Designing an antibody Fv against yeast uS5m

How does an antibody grip a surface where positive and negative charges sit side by side, next to exposed aromatic rings? Any charge it covers gives up water and needs a partner in return. That is the problem at our site on the S5 DRBM domain of small ribosomal subunit protein uS5m, from Saccharomyces cerevisiae. All structures and outcomes here are computed predictions, and none comes from an assay.

Here is the target: LTMKPLVMKRVSNQTGKGKIASFYALVVVGDKNGMVGLGEGKSREEMSKAIFKAHWDAVRNLKEI

And here is the starting Fv: VH: EVTLKESGPALVKPTQTLTLTCTFSGFSLSTELSAAGWIRQPPGKALEWLANIYWNDSKYYNPSLKNRLTISKDTSKNQVVLTMTNMDPVDTATYYCARYGYPSFSVWGQGTMVTVSS VL: DIQMTQSPSSLSASVGDRVTITCLASEDIDDDLAWYQQKPGKAPKLLIYAADNLESGVPSRFSGSGSGTDYTLTISSLQPEDFATYYCQQDDLKPYTFGGGTKVEIK

Backbone model:
């Protein structure tokens, strides 16, 4: 499988307890043989973890196109 | 099949440094997005996360144990190493290494019991 | 640090019973919640990841649910081999923290 990030962004959300930073990733994975998956991931810690979660989400949602 | 095995001393004296090694089989630590971690469990108590290391050599530690922990990896030997300084009897626990990834800690070693006493 | 509070701390149930274990996080953990089973003398075994996803090879009688701060592990029909201690664990924010455990005993 190959992965390509489509969206990577850092956002700052205002809450009742102050600002909370978060990282968001949207990735696409494919096997170059007709299977494609799209996945999202979020992390309050770091971008690499958001990507990590998005990759796993994409893999479990593989669909034939 | 991915398997992990912890190795290191079973008995450590107070103030000594503990070095534990985790050897991976069936999985390469150089794999992109791969990660490993260490978790300990005192007898009869809950699990406590210690540290993670990622394929890109990023390292993360439990802040409650800051400055006592060092995690590293040797990809040529497919090993992850944890060093913990200034051991104390309260650090007596079973120490586990585990593959970290999504899902969370998906594969665990069998654990190694480390006793800290005079 | 995010505290994970499990309840009950122990329970006893009969084979075939529906068992529910709860896990409360001190703040929203965005479904970054795993459930582990640990039998005496053994390492924990991952059952459920991301709140409601069943790990490969885990029997379908196990399920996870919840969101935000409130999470639940359910065993739909308890079997003799389910005698174990169950732990929840969050990996939303370091340090990654575990619940105190729920010991399940079979009558």
């Amino acid at each position: 499988l190959t992965m390509k990030p489509l969206v990577m962004k850092r956002v700052s959300n205002q809450t009742g307890k102050g600002k909370i930073a978060s990282f968001y990733a949207l990735v696409v994975v494919g096997d170059k043989n007709g299977m494609v998956g799209l996945g999202e991931g979020k992390s309050r810690e770091e971008m690499s973890k958001a990507i990590f979660k998005a990759h796993w989400d994409a893999v479990r949602n593989l669909k034939e196109i | 099949e991915v398997t992990l095995k912890e190795s290191g001393p079973a008995l450590v004296k107070p103030t000594q440094t503990l070095t534990l090694t985790c050897t991976f089989s069936g999985f390469s630590l150089s794999t992109e997005l791969s990660a490993a971690g260490w978790i300990r469990q005192p007898p009869g108590k809950a699990l406590e996360w210690l540290a993670n290391i990622y394929w890109n050599d990023s390292k993360y530690y439990n802040p409650s144990l800051k400055n006592r922990l060092t995690i590293s990896k040797d990809t040529s030997k497919n090993q992850v190493v944890l060093t913990m300084t200034n051991m104390d009897p309260v650090d007596t626990a079973t120490y586990y290494c585990a593959r970290y990834g999504y899902p969370s800690f998906s594969v665990w070693g069998q654990g190694t019991m480390v006793t800290v006493s005079s | 640090d995010i505290q994970m509070t499990q309840s009950p701390s122990s329970l006893s149930a009969s084979v075939g019973d529906r068992v529910t274990i709860t896990c409360l996080a001190s703040e929203d953990i965005d479904d970054d919640l795993a459930w582990y089973q640990q039998k005496p003398g053994k390492a924990p075994k991952l059952l459920i990841y991301a709140a409601d996803n069943l790990e490969s090879g885990v029997p379908s009688r196990f399920s996870g649910s919840g969101s935000g701060t409130d999470y639940t592990l359910t065993i739909s029909s308890l079997q003799p081999e389910d005698f174990a201690t169950y732990y929840c664990q969050q990996d939303d924010l370091k340090p990654y923290t575990f619940g105190g455990g729920t010991k399940v005993e079979i009558k």

Numbering is sequential along each chain, not by an antibody scheme. A target loop presents R44, E45 and E46, and the following helix carries K49, F52, K53, H55, W56, D57 and R60. Each design is compared with the best so far, which we call the parent sequence.

We begin with light-chain N53I, in CDR-L2, where the asparagine hydrogen bonds to target R60. Computed binding is essentially unchanged, so the asparagine stays. Isoleucine rests against target W56 and R60, perhaps trading a polar contact for packing of similar worth.

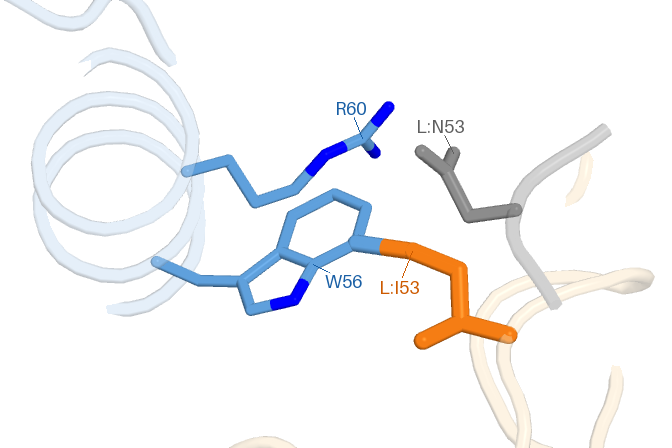
Light-chain N53I beside target W56 and R60, with the old side chain gray, the new one orange and target residues blue. Dashes in these pictures mark polar contacts in a single prediction; the text goes by what most predictions agree on, which may be fewer bonds.

Light-chain K94R changes a CDR-L3 lysine that forms salt bridges with target E45 and E46, and also meets E45 through packing and a backbone hydrogen bond. The design ranks slightly higher and becomes the parent sequence. Arginine keeps all those contacts, although heavy-chain Y60 loses its hydrogen bond to target E46. The broader charged group may span two carboxylates a little more comfortably.

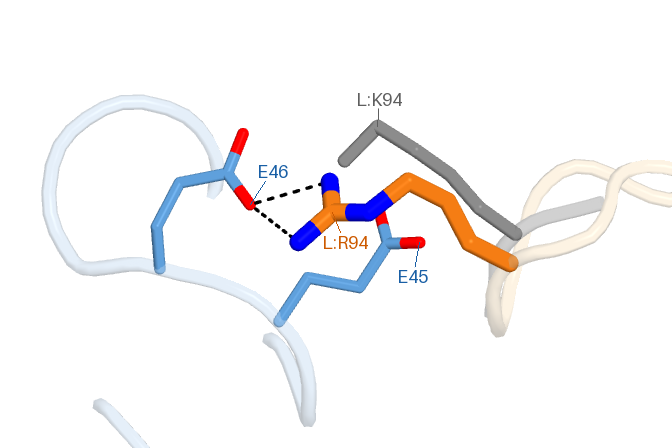
Light-chain K94R with target E45 and E46.

In CDR-L1, light-chain E27W replaces a glutamate paired with target R44. Computed binding goes up, and we carry the swap forward. Tryptophan leaves that salt bridge behind and lies against target K17 and I20, while the heavy chain gains contacts with target E46, F52 and W56. Covering nonpolar surface is plausibly worth more here than an exposed ion pair.

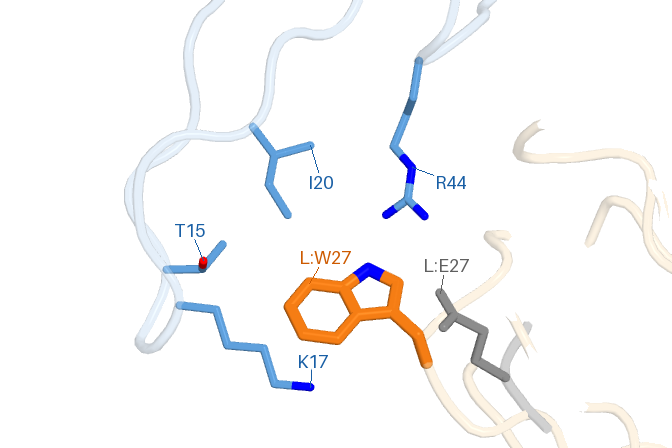
Light-chain E27W among target T15, K17, I20 and R44.

Now take heavy-chain Y54L, at a CDR-H2 tyrosine that leans on target F52. This design is predicted to bind more weakly, and we set it aside. Leucine still reaches F52, but hydrogen bonds from heavy-chain Y60 and Y100 to the target disappear. The flat ring may help hold those neighbours in register.

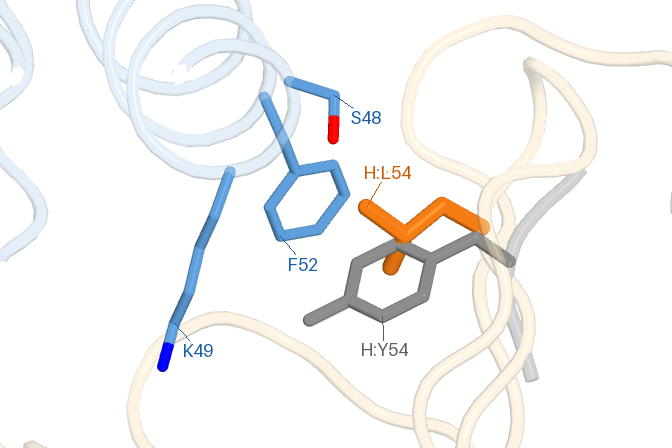
Heavy-chain Y54L near target S48, K49 and F52.

Light-chain L93Q alters a CDR-L3 leucine lying against target R44. It ranks lower, so leucine remains. Glutamine only grazes target R44 and E45. An arginine has a hydrocarbon stem as well as a charge, and a nonpolar neighbour probably suits that stem better.

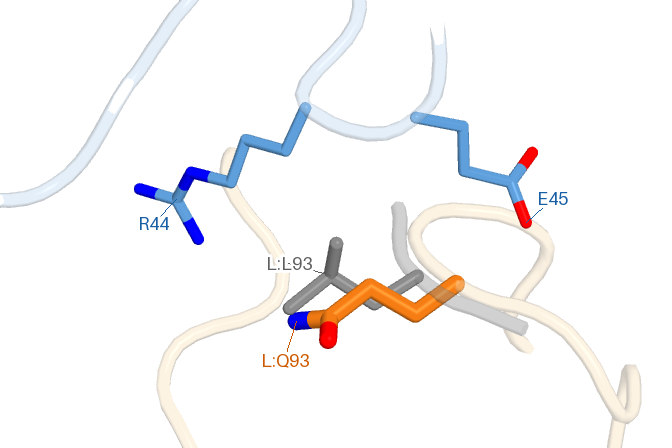
Light-chain L93Q with target R44 and E45.

The next design combines heavy-chain Y102D and light-chain D91W. The CDR-H3 tyrosine touches target K53 and W56 and makes a backbone hydrogen bond with R60; the CDR-L3 aspartate makes one with target K49. The ranking hardly moves, and neither swap is kept. Both positions retain those contacts, and the new aspartate adds a salt bridge to target R60. Losses elsewhere, at target I20, K49 and W56, may offset that gain, but we cannot separate the two swaps.

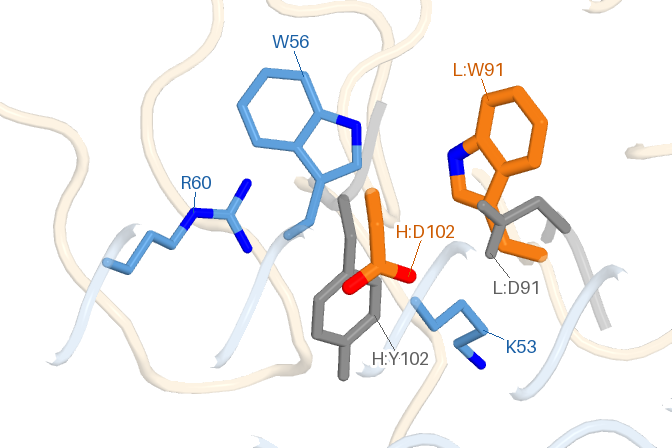
Heavy-chain Y102D and light-chain D91W, shown with target K53, W56 and R60.

Another pair is heavy-chain P103H with light-chain D92E. The proline, in CDR-H3, merely brushes target R60, while the aspartate, in CDR-L3, sits against target R44 in a salt bridge. This design is predicted to bind more tightly, and both swaps enter the parent sequence. Histidine settles against target K53, glutamate holds on to R44, and heavy-chain Y102 gains a hydrogen bond to target D57. A closer fit along the helix could explain it, though either swap or both might be responsible.

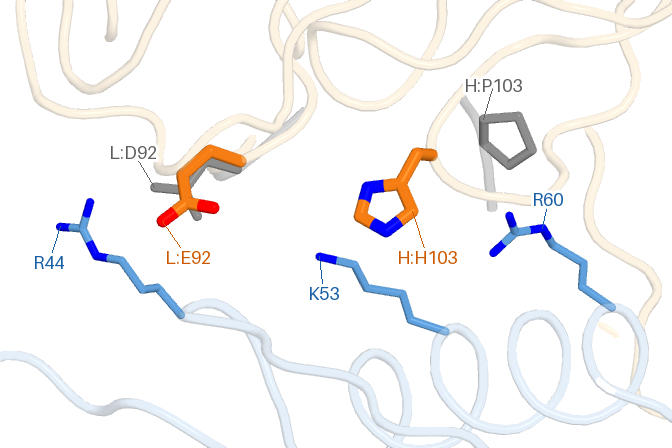
Light-chain D92E and heavy-chain P103H, shown with target R44, K53 and R60.

Heavy-chain E32G and G101T also come together. The CDR-H1 glutamate skims target M3, F52 and H55, and the CDR-H3 glycine skims F52 and W56. Computed binding goes down, and the pair is dropped. The new glycine finds no lasting contact, threonine scarcely reaches F52, and the antibody shifts, taking heavy-chain L33 off target H55 and W56. Adding or removing a glycine may reshape a loop, even where direct contact is slight.

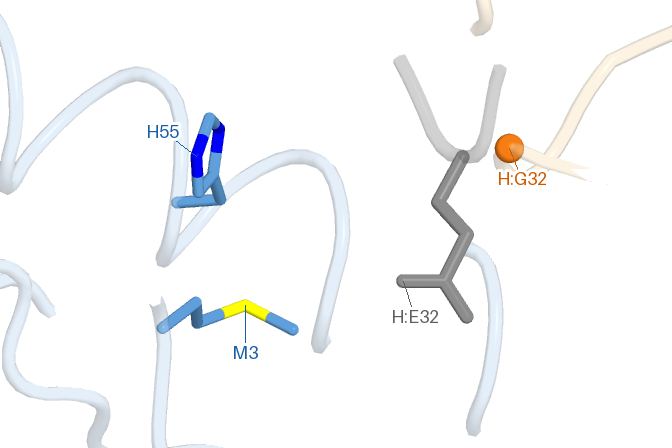
Heavy-chain E32G near target M3 and H55.

With heavy-chain Y102I we return to the tyrosine that now lies across target W56, D57 and R60 and hydrogen bonds to D57. The design ranks far lower, leaving the parent sequence in place. Isoleucine touches target K53 and W56 but neither D57 nor R60, and heavy-chain L33 comes off W56. Nonpolar bulk alone seems a poor match for this charged end of the helix.

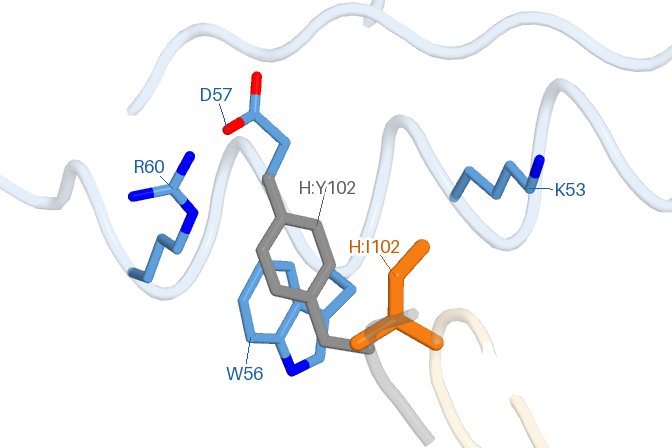
Heavy-chain Y102I with target K53, W56, D57 and R60.

Heavy-chain R99W changes a CDR-H3 arginine in only glancing contact with target W56. Computed binding falls steeply, and we keep arginine. Tryptophan does pack against W56, but heavy-chain L33 loses both its packing and its backbone hydrogen bond there. The new ring may win its contact by displacing a more valuable one.

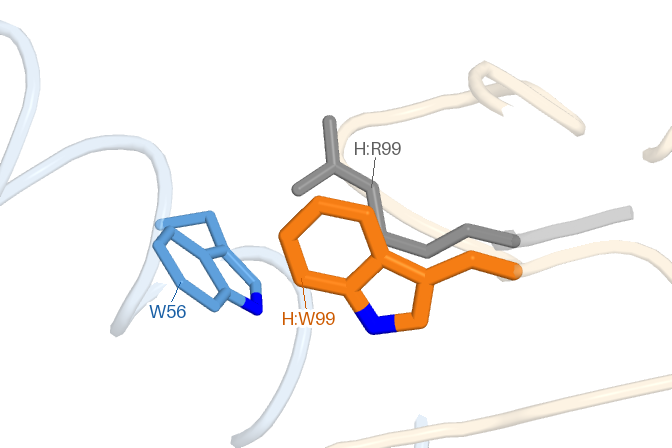
Heavy-chain R99W beside target W56.

Light-chain Y96W replaces a CDR-L3 tyrosine that rests on target E45 and hydrogen bonds to both E45 and K49. The design is predicted to bind far more weakly and is discarded. No reliable bound arrangement emerges, so there are no new contacts to read. Presumably the larger ring, lacking a hydroxyl that can both donate and accept, cannot serve the two partners.

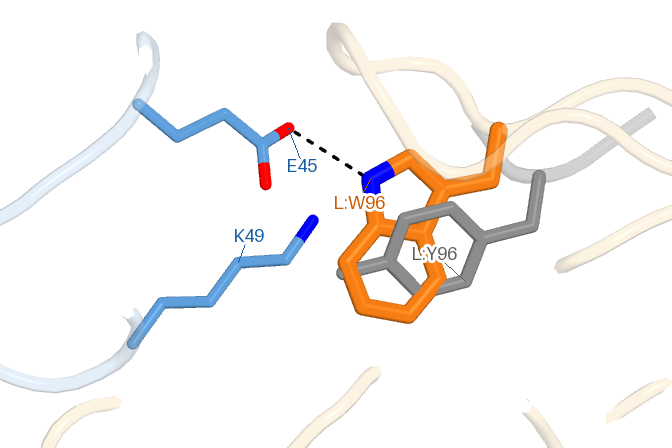
Light-chain Y96W with target E45 and K49.

Now consider heavy-chain L33G with light-chain R94Y. The CDR-H1 leucine covers target H55, W56 and V59, with a backbone hydrogen bond to W56, and the arginine bridges target E45 and E46. This pair ranks far lower and is not kept. The antibody cannot be placed with confidence. Lost packing and lost charge are both plausible causes.

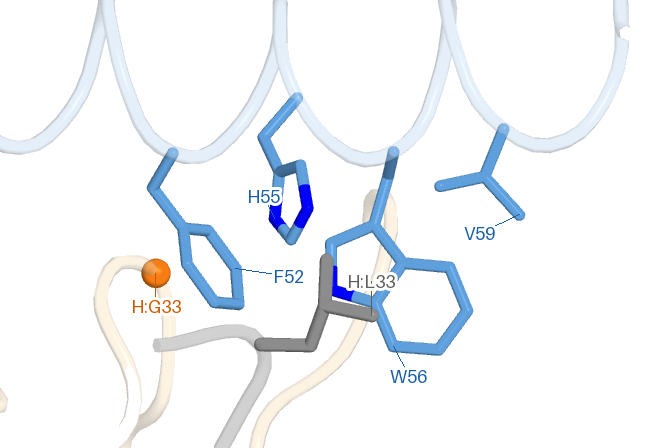
Heavy-chain L33G among target F52, H55, W56 and V59.

Light-chain R94Y alone replaces that same partner of target E45 and E46, leaving the leucine intact. Computed binding again drops sharply, so arginine stays. With the placement still uncertain, we can only infer that the acidic pair needs a positive charge, which both lysine and arginine supply. This swap suffices for a large loss, so the cost of heavy-chain L33G remains unknown.

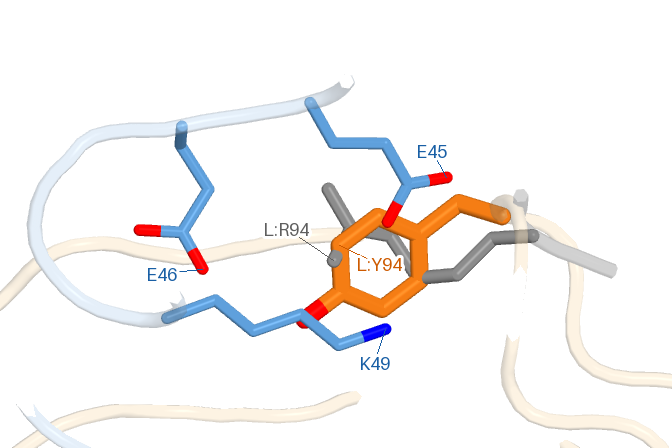
Light-chain R94Y near target E45, E46 and K49.

Heavy-chain Y102K puts lysine where tyrosine spans target W56, D57 and R60. It ranks far below the parent sequence, which stands. Lysine keeps only the W56 contact and forms no salt bridge with D57, possibly because R60 repels it. Like isoleucine, it loses R60, whereas aspartate kept that contact and broke even, albeit in an earlier parent sequence and alongside another swap.

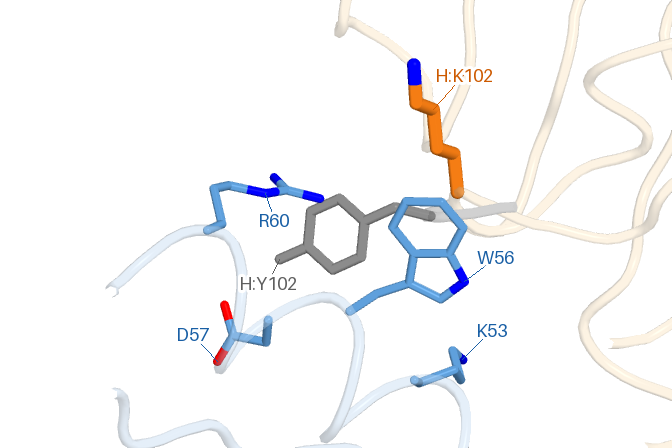
Heavy-chain Y102K with target K53, W56, D57 and R60.

The best design overall therefore carries heavy-chain P103H and light-chain E27W, D92E and K94R. It ranks far higher than the start, and its predicted interface is moderately confident.

Its sequence is: VH: EVTLKESGPALVKPTQTLTLTCTFSGFSLSTELSAAGWIRQPPGKALEWLANIYWNDSKYYNPSLKNRLTISKDTSKNQVVLTMTNMDPVDTATYYCARYGYHSFSVWGQGTMVTVSS VL: DIQMTQSPSSLSASVGDRVTITCLASWDIDDDLAWYQQKPGKAPKLLIYAADNLESGVPSRFSGSGSGTDYTLTISSLQPEDFATYYCQQDELRPYTFGGGTKVEIK

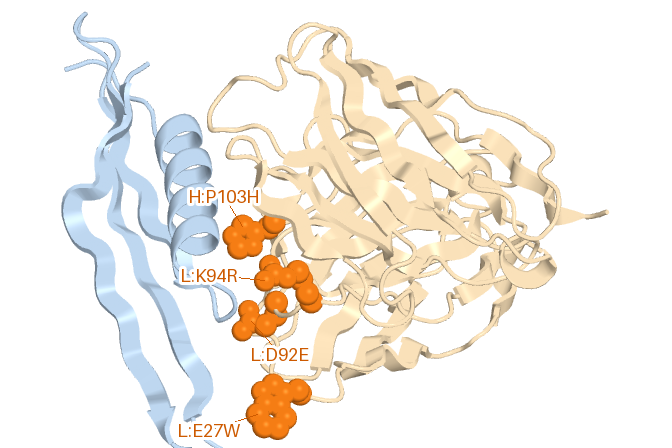
The whole final complex, with the target pale blue, the binder pale orange and side chains that differ from the start as orange spheres.

So what does this target want? On the light chain, the predictions favor a positive charge at 94, arginine by a small margin, facing target E45 and E46, and tyrosine at 96 between target E45 and K49. They favor an acid at 92 and leucine at 93 around target R44, and tryptophan at 27 against target K17 and I20.

On the heavy chain, they favor tyrosine at 54 over target F52, and a residue at 102 that reaches both target W56 and R60, as tyrosine does. Histidine at 103 is supported only together with light-chain E92. Heavy-chain L33, Y60 and Y100 and light-chain D32 also carry the modelled interface, though none is tested alone.

The predictions argue against tyrosine at light-chain 94, tryptophan at light-chain 96 or heavy-chain 99, and isoleucine or lysine at heavy-chain 102. At this site, a new contact has to be weighed against what its neighbours give up.